Researcher: The target is the zinc finger DksA/TraR C4-type domain-containing protein from a Chloroflexota bacterium.

Target sequence: MRVKTENLQRELDQLKAQIGTLEKSLAEKPEYGLGTGAPAVTRWEMDHALLHQLKARKEKIEKRLSQEIDGGYGLCAQCGKPIHTDRLAVLPDARLCINCARIDSER

Starting binder sequence: SGKRKRLIRRLLRRARRLVRRARRRLRSGKGLSPHIIMYYKLAIKQLEADIIILENMDKSDASDDDIDYEALETLEAKIKKKENAIAAQ

Backbone model:
């Protein structure tokens, strides 16, 4: 259990740093129009999409870490068997193993 | 190979192609802003992590009855989102 959450905590710390850097840059950004020729609105939209993506990933990891505190990390809430690590790597907040998730989706 | 491996390998080829495209754009250095450079570097890192996951799935001897469609659809959506963002550049 401890080793599994260290990778998530490390990623969370990196995301917080990246978010902080991006937020500072967006808050202090001068007017665009020099260099690339790209419209300022398009760059602003891309920067905000990146920020949103980082914040969404941060939220998922925070939710996953709170599940560790509550116990049952990496165990299926339905059958109690371990959730495959490949599934957790893609879906860090998964509560069900593949089999139980398939059955649940049919309801 | 079965259906599961075909789905996984399709995503692998797509993700690997996208990493190569993103790296090519970084190397060109066509006056990219620091934020766009950071986006490309982050996207490459995220895609390489997804590639490792897909490679692990491909090594598994799991049957076609064990296809994790939710996980594969999530990976496909992540790859597509990065494709669209890079194309908009």

Modeller: All structures here are computer models, and the effects on binding are predicted from them, not measured.

Researcher: The first step gives the binder asparagine in place of His35 and serine in place of Ala43, both in helix 2. What happens?

Modeller: The pair is predicted to boost binding greatly, and this design becomes the incumbent. His35 lay against the target's Leu22, Ser25 and Asp47, hydrogen bonding to Ser25. Asn35 instead hydrogen bonds to target Asp47 and touches Leu50. Ser43 adds a hydrogen bond to target Gln53, where alanine had no stable contact. Binder Met38 also moves from target Leu22 to Leu50. Small polar groups seem to suit this target helix, though neither substitution can be credited alone.

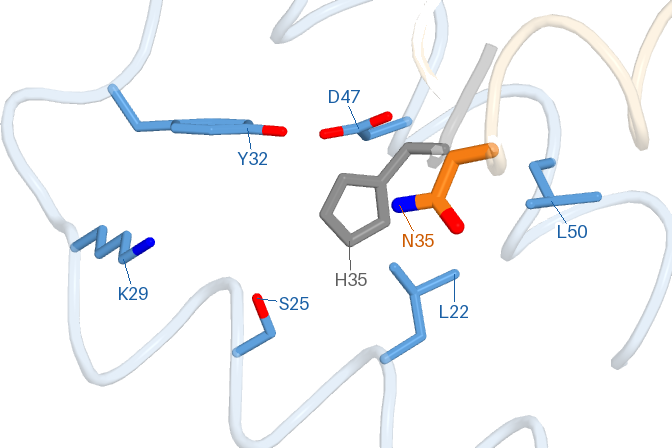
Asparagine (orange) in place of binder His35 (gray), with target residues including Leu22, Ser25, Asp47 and Leu50 in blue. Dashes in these pictures mark polar contacts in a single prediction; the discussion ignores those that don't recur across predictions.

Researcher: What about glutamate in place of Asp68, in a binder loop, with lysine in place of Asn84 in helix 3?

Modeller: Predicted binding diminishes sharply, so both are dropped. Asp68 forms a salt bridge with target Arg87 and rests against Ile98, while binder Asn84 has no lasting partner. The variant cannot be placed reliably on the target. Glutamate keeps the charge, so its extra length may be the trouble, but the lysine could also contribute.

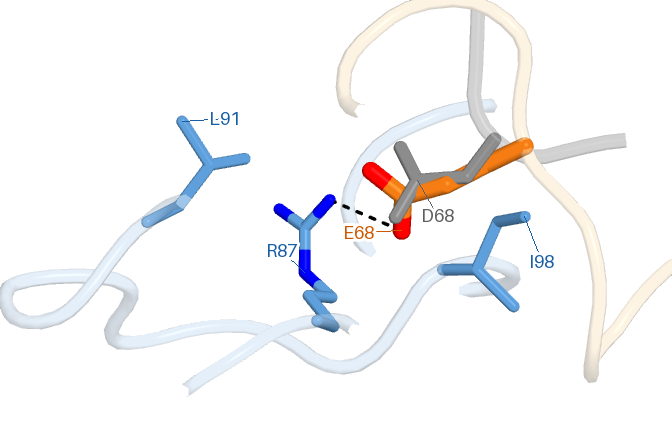
Glutamate in place of binder Asp68, with target Arg87, Leu91 and Ile98.

Researcher: And phenylalanine in place of Asn56 in binder helix 2, plus serine in place of Ala85 in helix 3?

Modeller: This is predicted to diminish binding greatly, and the incumbent stays. Asn56 hydrogen bonds to target Asp86; the phenyl ring touches that carboxylate but cannot donate such a bond. Binder position 85 also loses a faint contact with target Met46. Depriving an acid of its polar partner is a plausible cause.

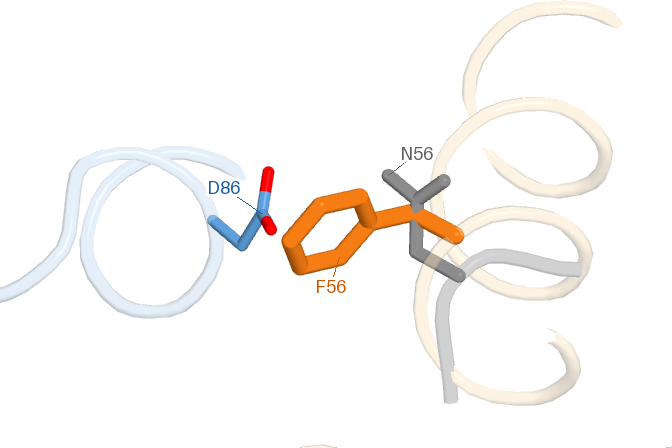
Phenylalanine in place of binder Asn56, with target Asp86.

Researcher: Next is alanine in place of Ser33 in a binder loop, with valine in place of Ile53 in helix 2.

Modeller: Predicted binding is essentially unchanged, and neither is kept. Ala33 picks up a contact with target Arg43, to no evident benefit. Valine meets target Asp86 and Val90 as isoleucine did, suggesting that either branched hydrophobic residue serves.

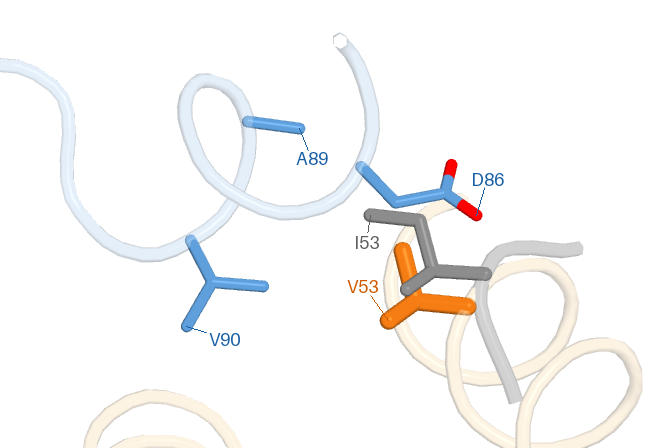
Valine in place of binder Ile53, with target Asp86, Ala89 and Val90.

Researcher: How does the binder fare with glycine in place of Asp68 and serine in place of Ala85?

Modeller: Binding is predicted to diminish, so the incumbent stands. Glycine gives up the salt bridge and only grazes target Arg87 and Ile98. Binder Ile67 gains a backbone hydrogen bond to target Arg87, while binder Asp65 loses one to target Arg102. Position 85 brushes target Met46 either way, which makes the missing carboxylate the likelier explanation.

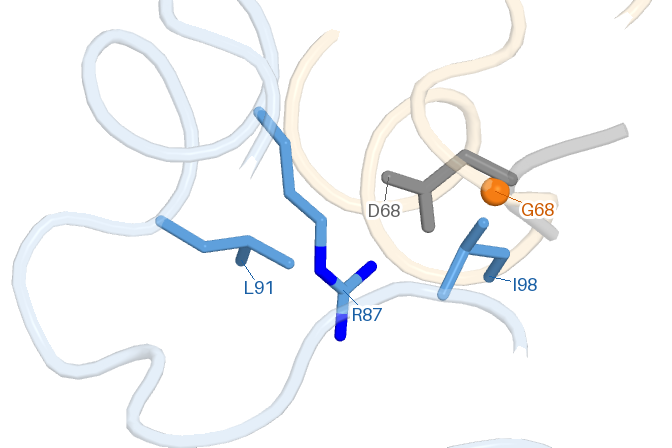
Glycine in place of binder Asp68, with target Arg87, Leu91 and Ile98.

Researcher: Suppose that binder loop takes valine in place of Asp65 and glutamate in place of Asp68.

Modeller: The models show greatly diminished binding, and the pair is discarded. In the incumbent, the backbone of Asp65 hydrogen bonds to target Arg102, and Asp68 pairs with target Arg87. The variant gives no trustworthy arrangement to compare. Both designs with Glu68 behave this way, which casts suspicion on it without isolating it.

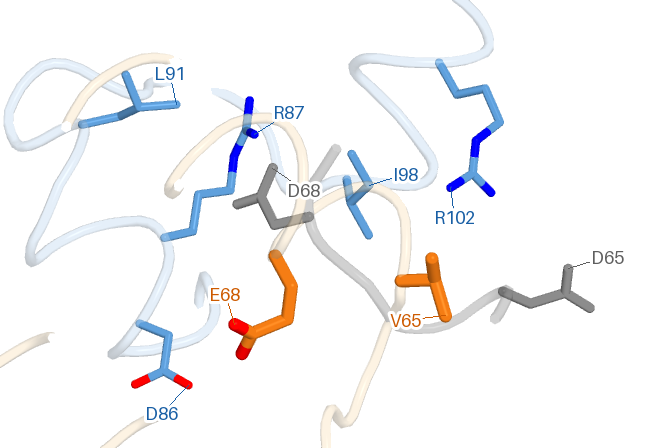
Glutamate in place of binder Asp68 and valine in place of Asp65, with target residues including Arg87, Ile98 and Arg102.

Researcher: What comes of phenylalanine in place of Asp66 in that loop, and proline in place of Leu75 in helix 3?

Modeller: Together they are predicted to diminish binding severely, so neither carries forward. Binder Asp66 only skims target Ile98, whereas binder Leu75 sits against target Val90. The new contacts are too uncertain to describe. Proline lacks the backbone hydrogen that a helix relies on, so it may disrupt helix 3.

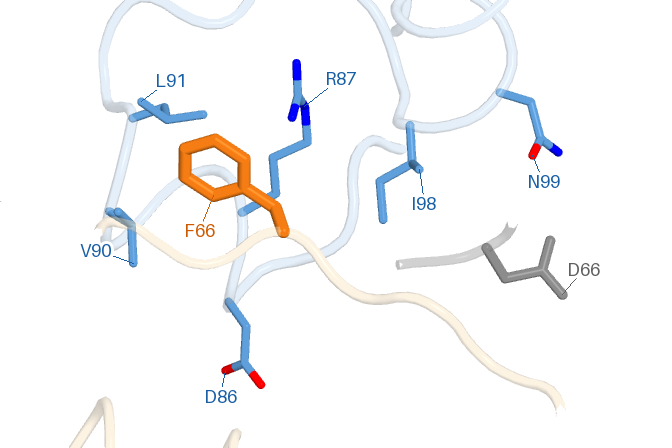
Phenylalanine in place of binder Asp66, laid onto the earlier design's pose, with target residues including Arg87, Ile98 and Asn99.

Researcher: And leucine in place of both Asp66 and Asp68 in the binder?

Modeller: That diminishes predicted binding, leaving the incumbent as it is. Neither leucine finds a stable partner, and the binder shifts. The salt bridge to target Arg87 disappears, along with hydrogen bonds to target Asp86 and Arg102. Hydrophobic side chains seem poor replacements for acids beside these arginines.

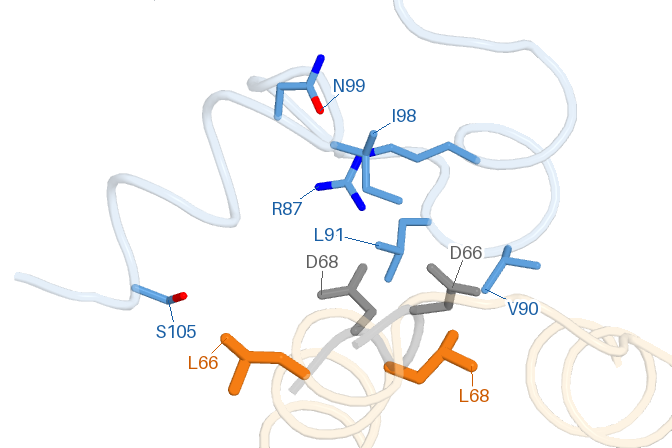
Leucine in place of binder Asp66 and Asp68, with target residues including Arg87, Val90 and Ile98.

Researcher: The next step puts methionine in place of Ile36 in binder helix 2 and lysine in place of Tyr69 in helix 3.

Modeller: It is predicted to boost binding, and both substitutions join the incumbent. Ile36 touched target Met46; the longer, flexible methionine also reaches Thr42 and Arg43. Binder position 69 has no consistent contact before or after. Elsewhere, binder Tyr40 meets target Met46, and binder Asp66 gains a salt bridge to target Arg102. Broader packing may explain the gain, though the lysine could help indirectly.

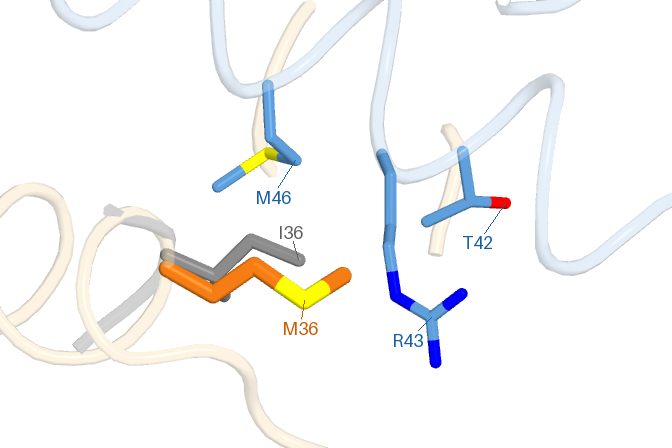
Methionine in place of binder Ile36, with target Thr42, Arg43 and Met46.

Researcher: What if binder helix 3 has phenylalanine in place of Glu70 and tyrosine in place of Ala71?

Modeller: Expected binding diminishes steeply, and the pair is set aside. Glu70 makes a salt bridge with target Arg87, and the small Ala71 side chain fits against target Val90. No dependable complex emerges for the variant. The rings remove a charge and may crowd a close fit.

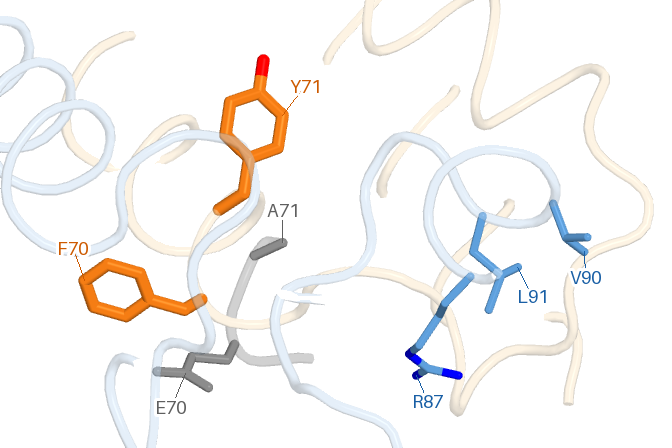
Tyrosine in place of binder Ala71 and phenylalanine in place of Glu70, with target Arg87, Val90 and Leu91.

Researcher: How about phenylalanine in place of binder Asp65, with glycine in place of Ala71?

Modeller: These are predicted to diminish binding and are not retained. Asp65 now only grazes target Arg102, and phenylalanine adds just glancing contacts with Asp86 and Ile98. Glycine lacks the methyl group that met target Val90, and may loosen the helix. Binder Asp66 also loses its salt bridge to target Arg102. Either substitution could be responsible.

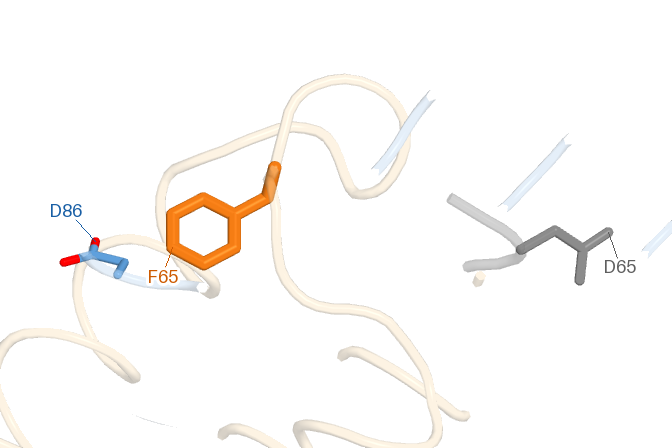
Phenylalanine in place of binder Asp65, with the old binder laid onto the new pose and target Asp86 drawn.

Researcher: In binder helix 2, what follows from asparagine in place of Leu42 and arginine in place of Asn56?

Modeller: A boost in binding is predicted, making this the incumbent. Leu42 only brushed target Leu50, Gln53 and Leu54, while asparagine settles against Gln53 and hydrogen bonds to it. Arg56 turns the hydrogen bond with target Asp86 into a salt bridge. Both look like better chemical matches, though their shares cannot be separated.

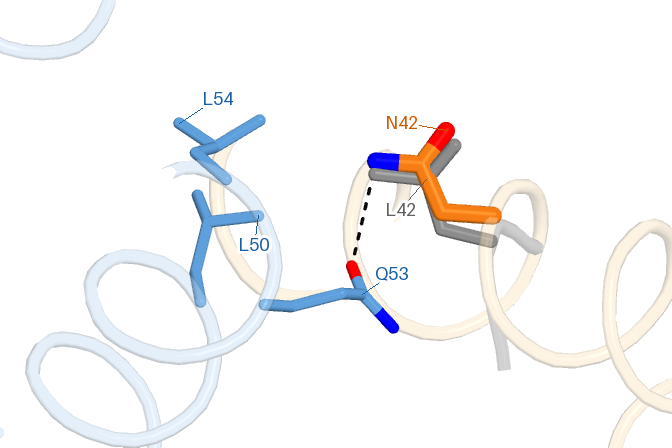
Asparagine in place of binder Leu42, with target Leu50, Gln53 and Leu54.

Researcher: Now the binder gets alanine in place of Gln46 in helix 2, and glutamate in place of Asp65.

Modeller: Modelled binding stays about level, so the incumbent remains. Alanine drops a marginal contact with target Gln53, and either acid at binder position 65 merely skims target Arg102. Neither original side chain appears to contribute much directly.

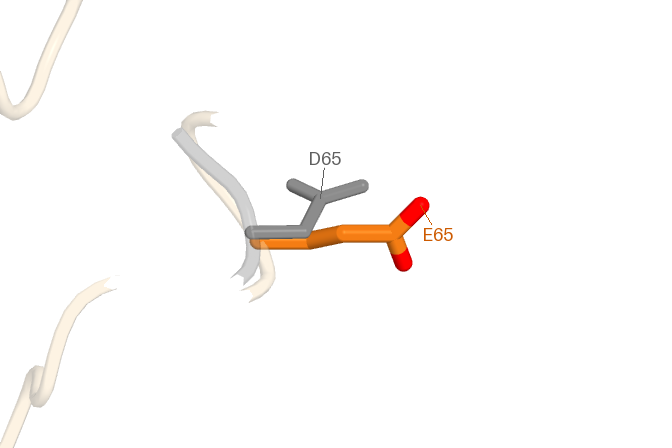
Glutamate in place of binder Asp65, with no target residue near enough to draw.

Researcher: And histidine in place of binder Gln46, together with tyrosine in place of Arg56?

Modeller: The prediction is diminished binding, and neither is adopted. Histidine makes fuller contact with target Gln53, and tyrosine lies against target His84 and Asp86. However, the salt bridge to Asp86 is gone, as is its contact with binder Ile53. As with phenylalanine earlier, an aromatic ring seems not to make up for a lost polar bond.

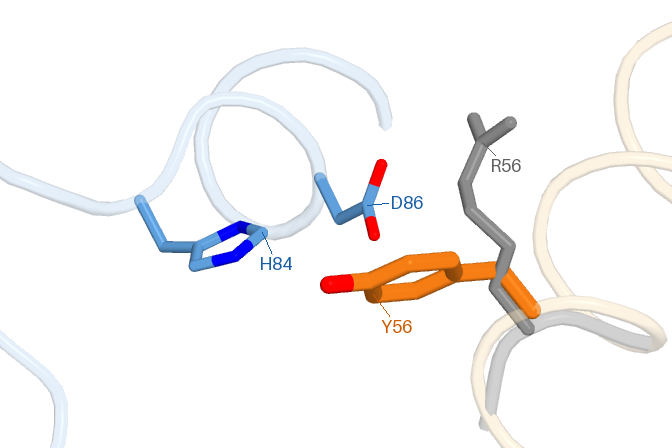
Tyrosine in place of binder Arg56, with target His84 and Asp86.

Researcher: What about arginine in place of Lys5 in binder helix 1, and glutamate in place of Asp66?

Modeller: No appreciable change in binding is predicted, and both are left out. Binder position 5 has no steady partner either way. In this incumbent, Asp66 only lightly touches target Ile98 and Arg102, and glutamate does likewise.

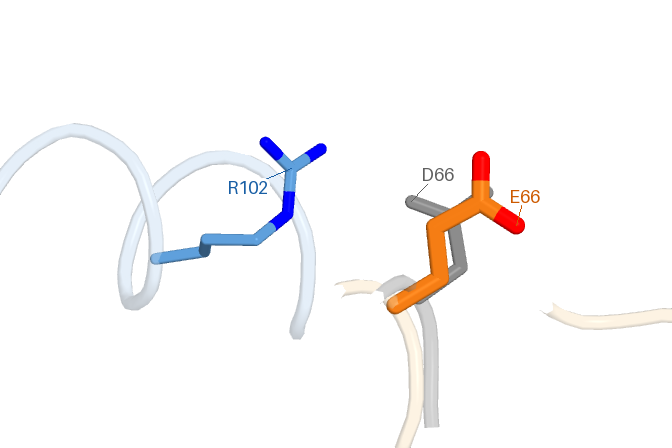
Glutamate in place of binder Asp66, with target Arg102.

Researcher: And valine in place of Ile44 in binder helix 2, again with glutamate in place of Asp66?

Modeller: Predicted binding holds steady, and the incumbent is kept. Neither residue at binder position 44 engages the target consistently, and Glu66 again just grazes target Ile98 and Arg102. The length of this acid seems to matter little.

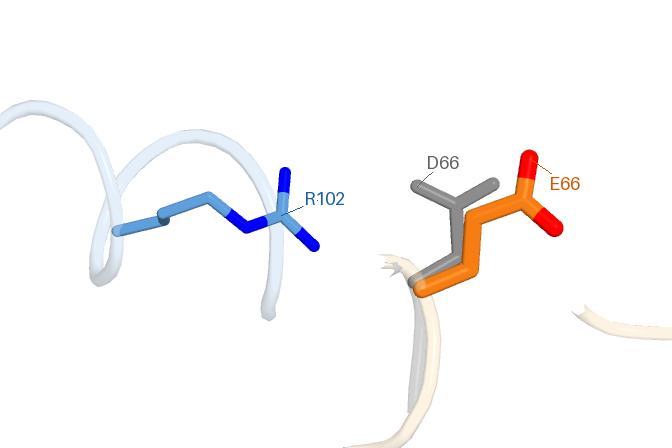
Glutamate in place of binder Asp66, shown beside target Arg102.

Researcher: Which design comes out best overall?

Modeller: The one carrying Asn35, Met36, Asn42, Ser43, Arg56 and Lys69, which together are predicted to boost binding greatly over the start.

Final binder sequence: SGKRKRLIRRLLRRARRLVRRARRRLRSGKGLSPNMIMYYKNSIKQLEADIIILERMDKSDASDDDIDKEALETLEAKIKKKENAIAAQ

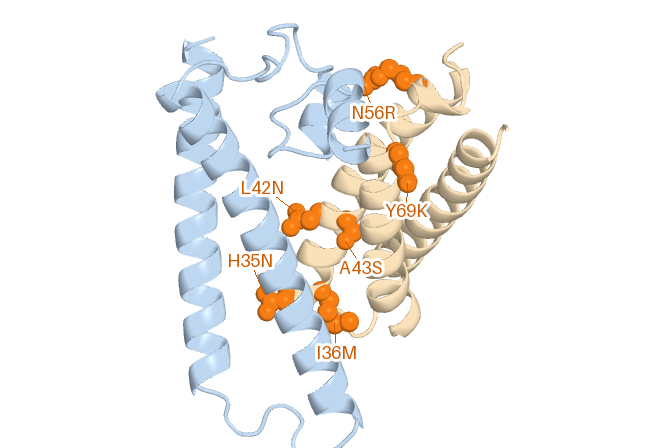
The final complex, with the target pale blue, the binder pale orange and side chains that differ from the start as orange spheres.

Researcher: So what does this target want from a binder?

Modeller: Along the target helix from Met46 to Gln53, the predictions favor small hydrogen bonding side chains beside hydrophobic ones. Binder Asn35 pairs with target Asp47, and binder Asn42 and Ser43 with target Gln53. The binder's Met36, Met38 and Tyr39 cover the target's Met46, Ala49 and Leu50, while binder Lys81 hydrogen bonds to target His52.

At the other patch, they favor complementary charges: binder Arg56 for target Asp86, and binder Asp68 and Glu70 for target Arg87. Target Val90 is enclosed by the binder's small Ala71, Thr74, Leu75 and a branched hydrophobic residue at 53.

The substitutions come in pairs, so individual preferences are inferences. Still, the predictions argue against replacing binder Asp68, even with glutamate, against aromatic rings at binder positions 56, 70 and 71, and against glycine or proline where helix 3 meets the target.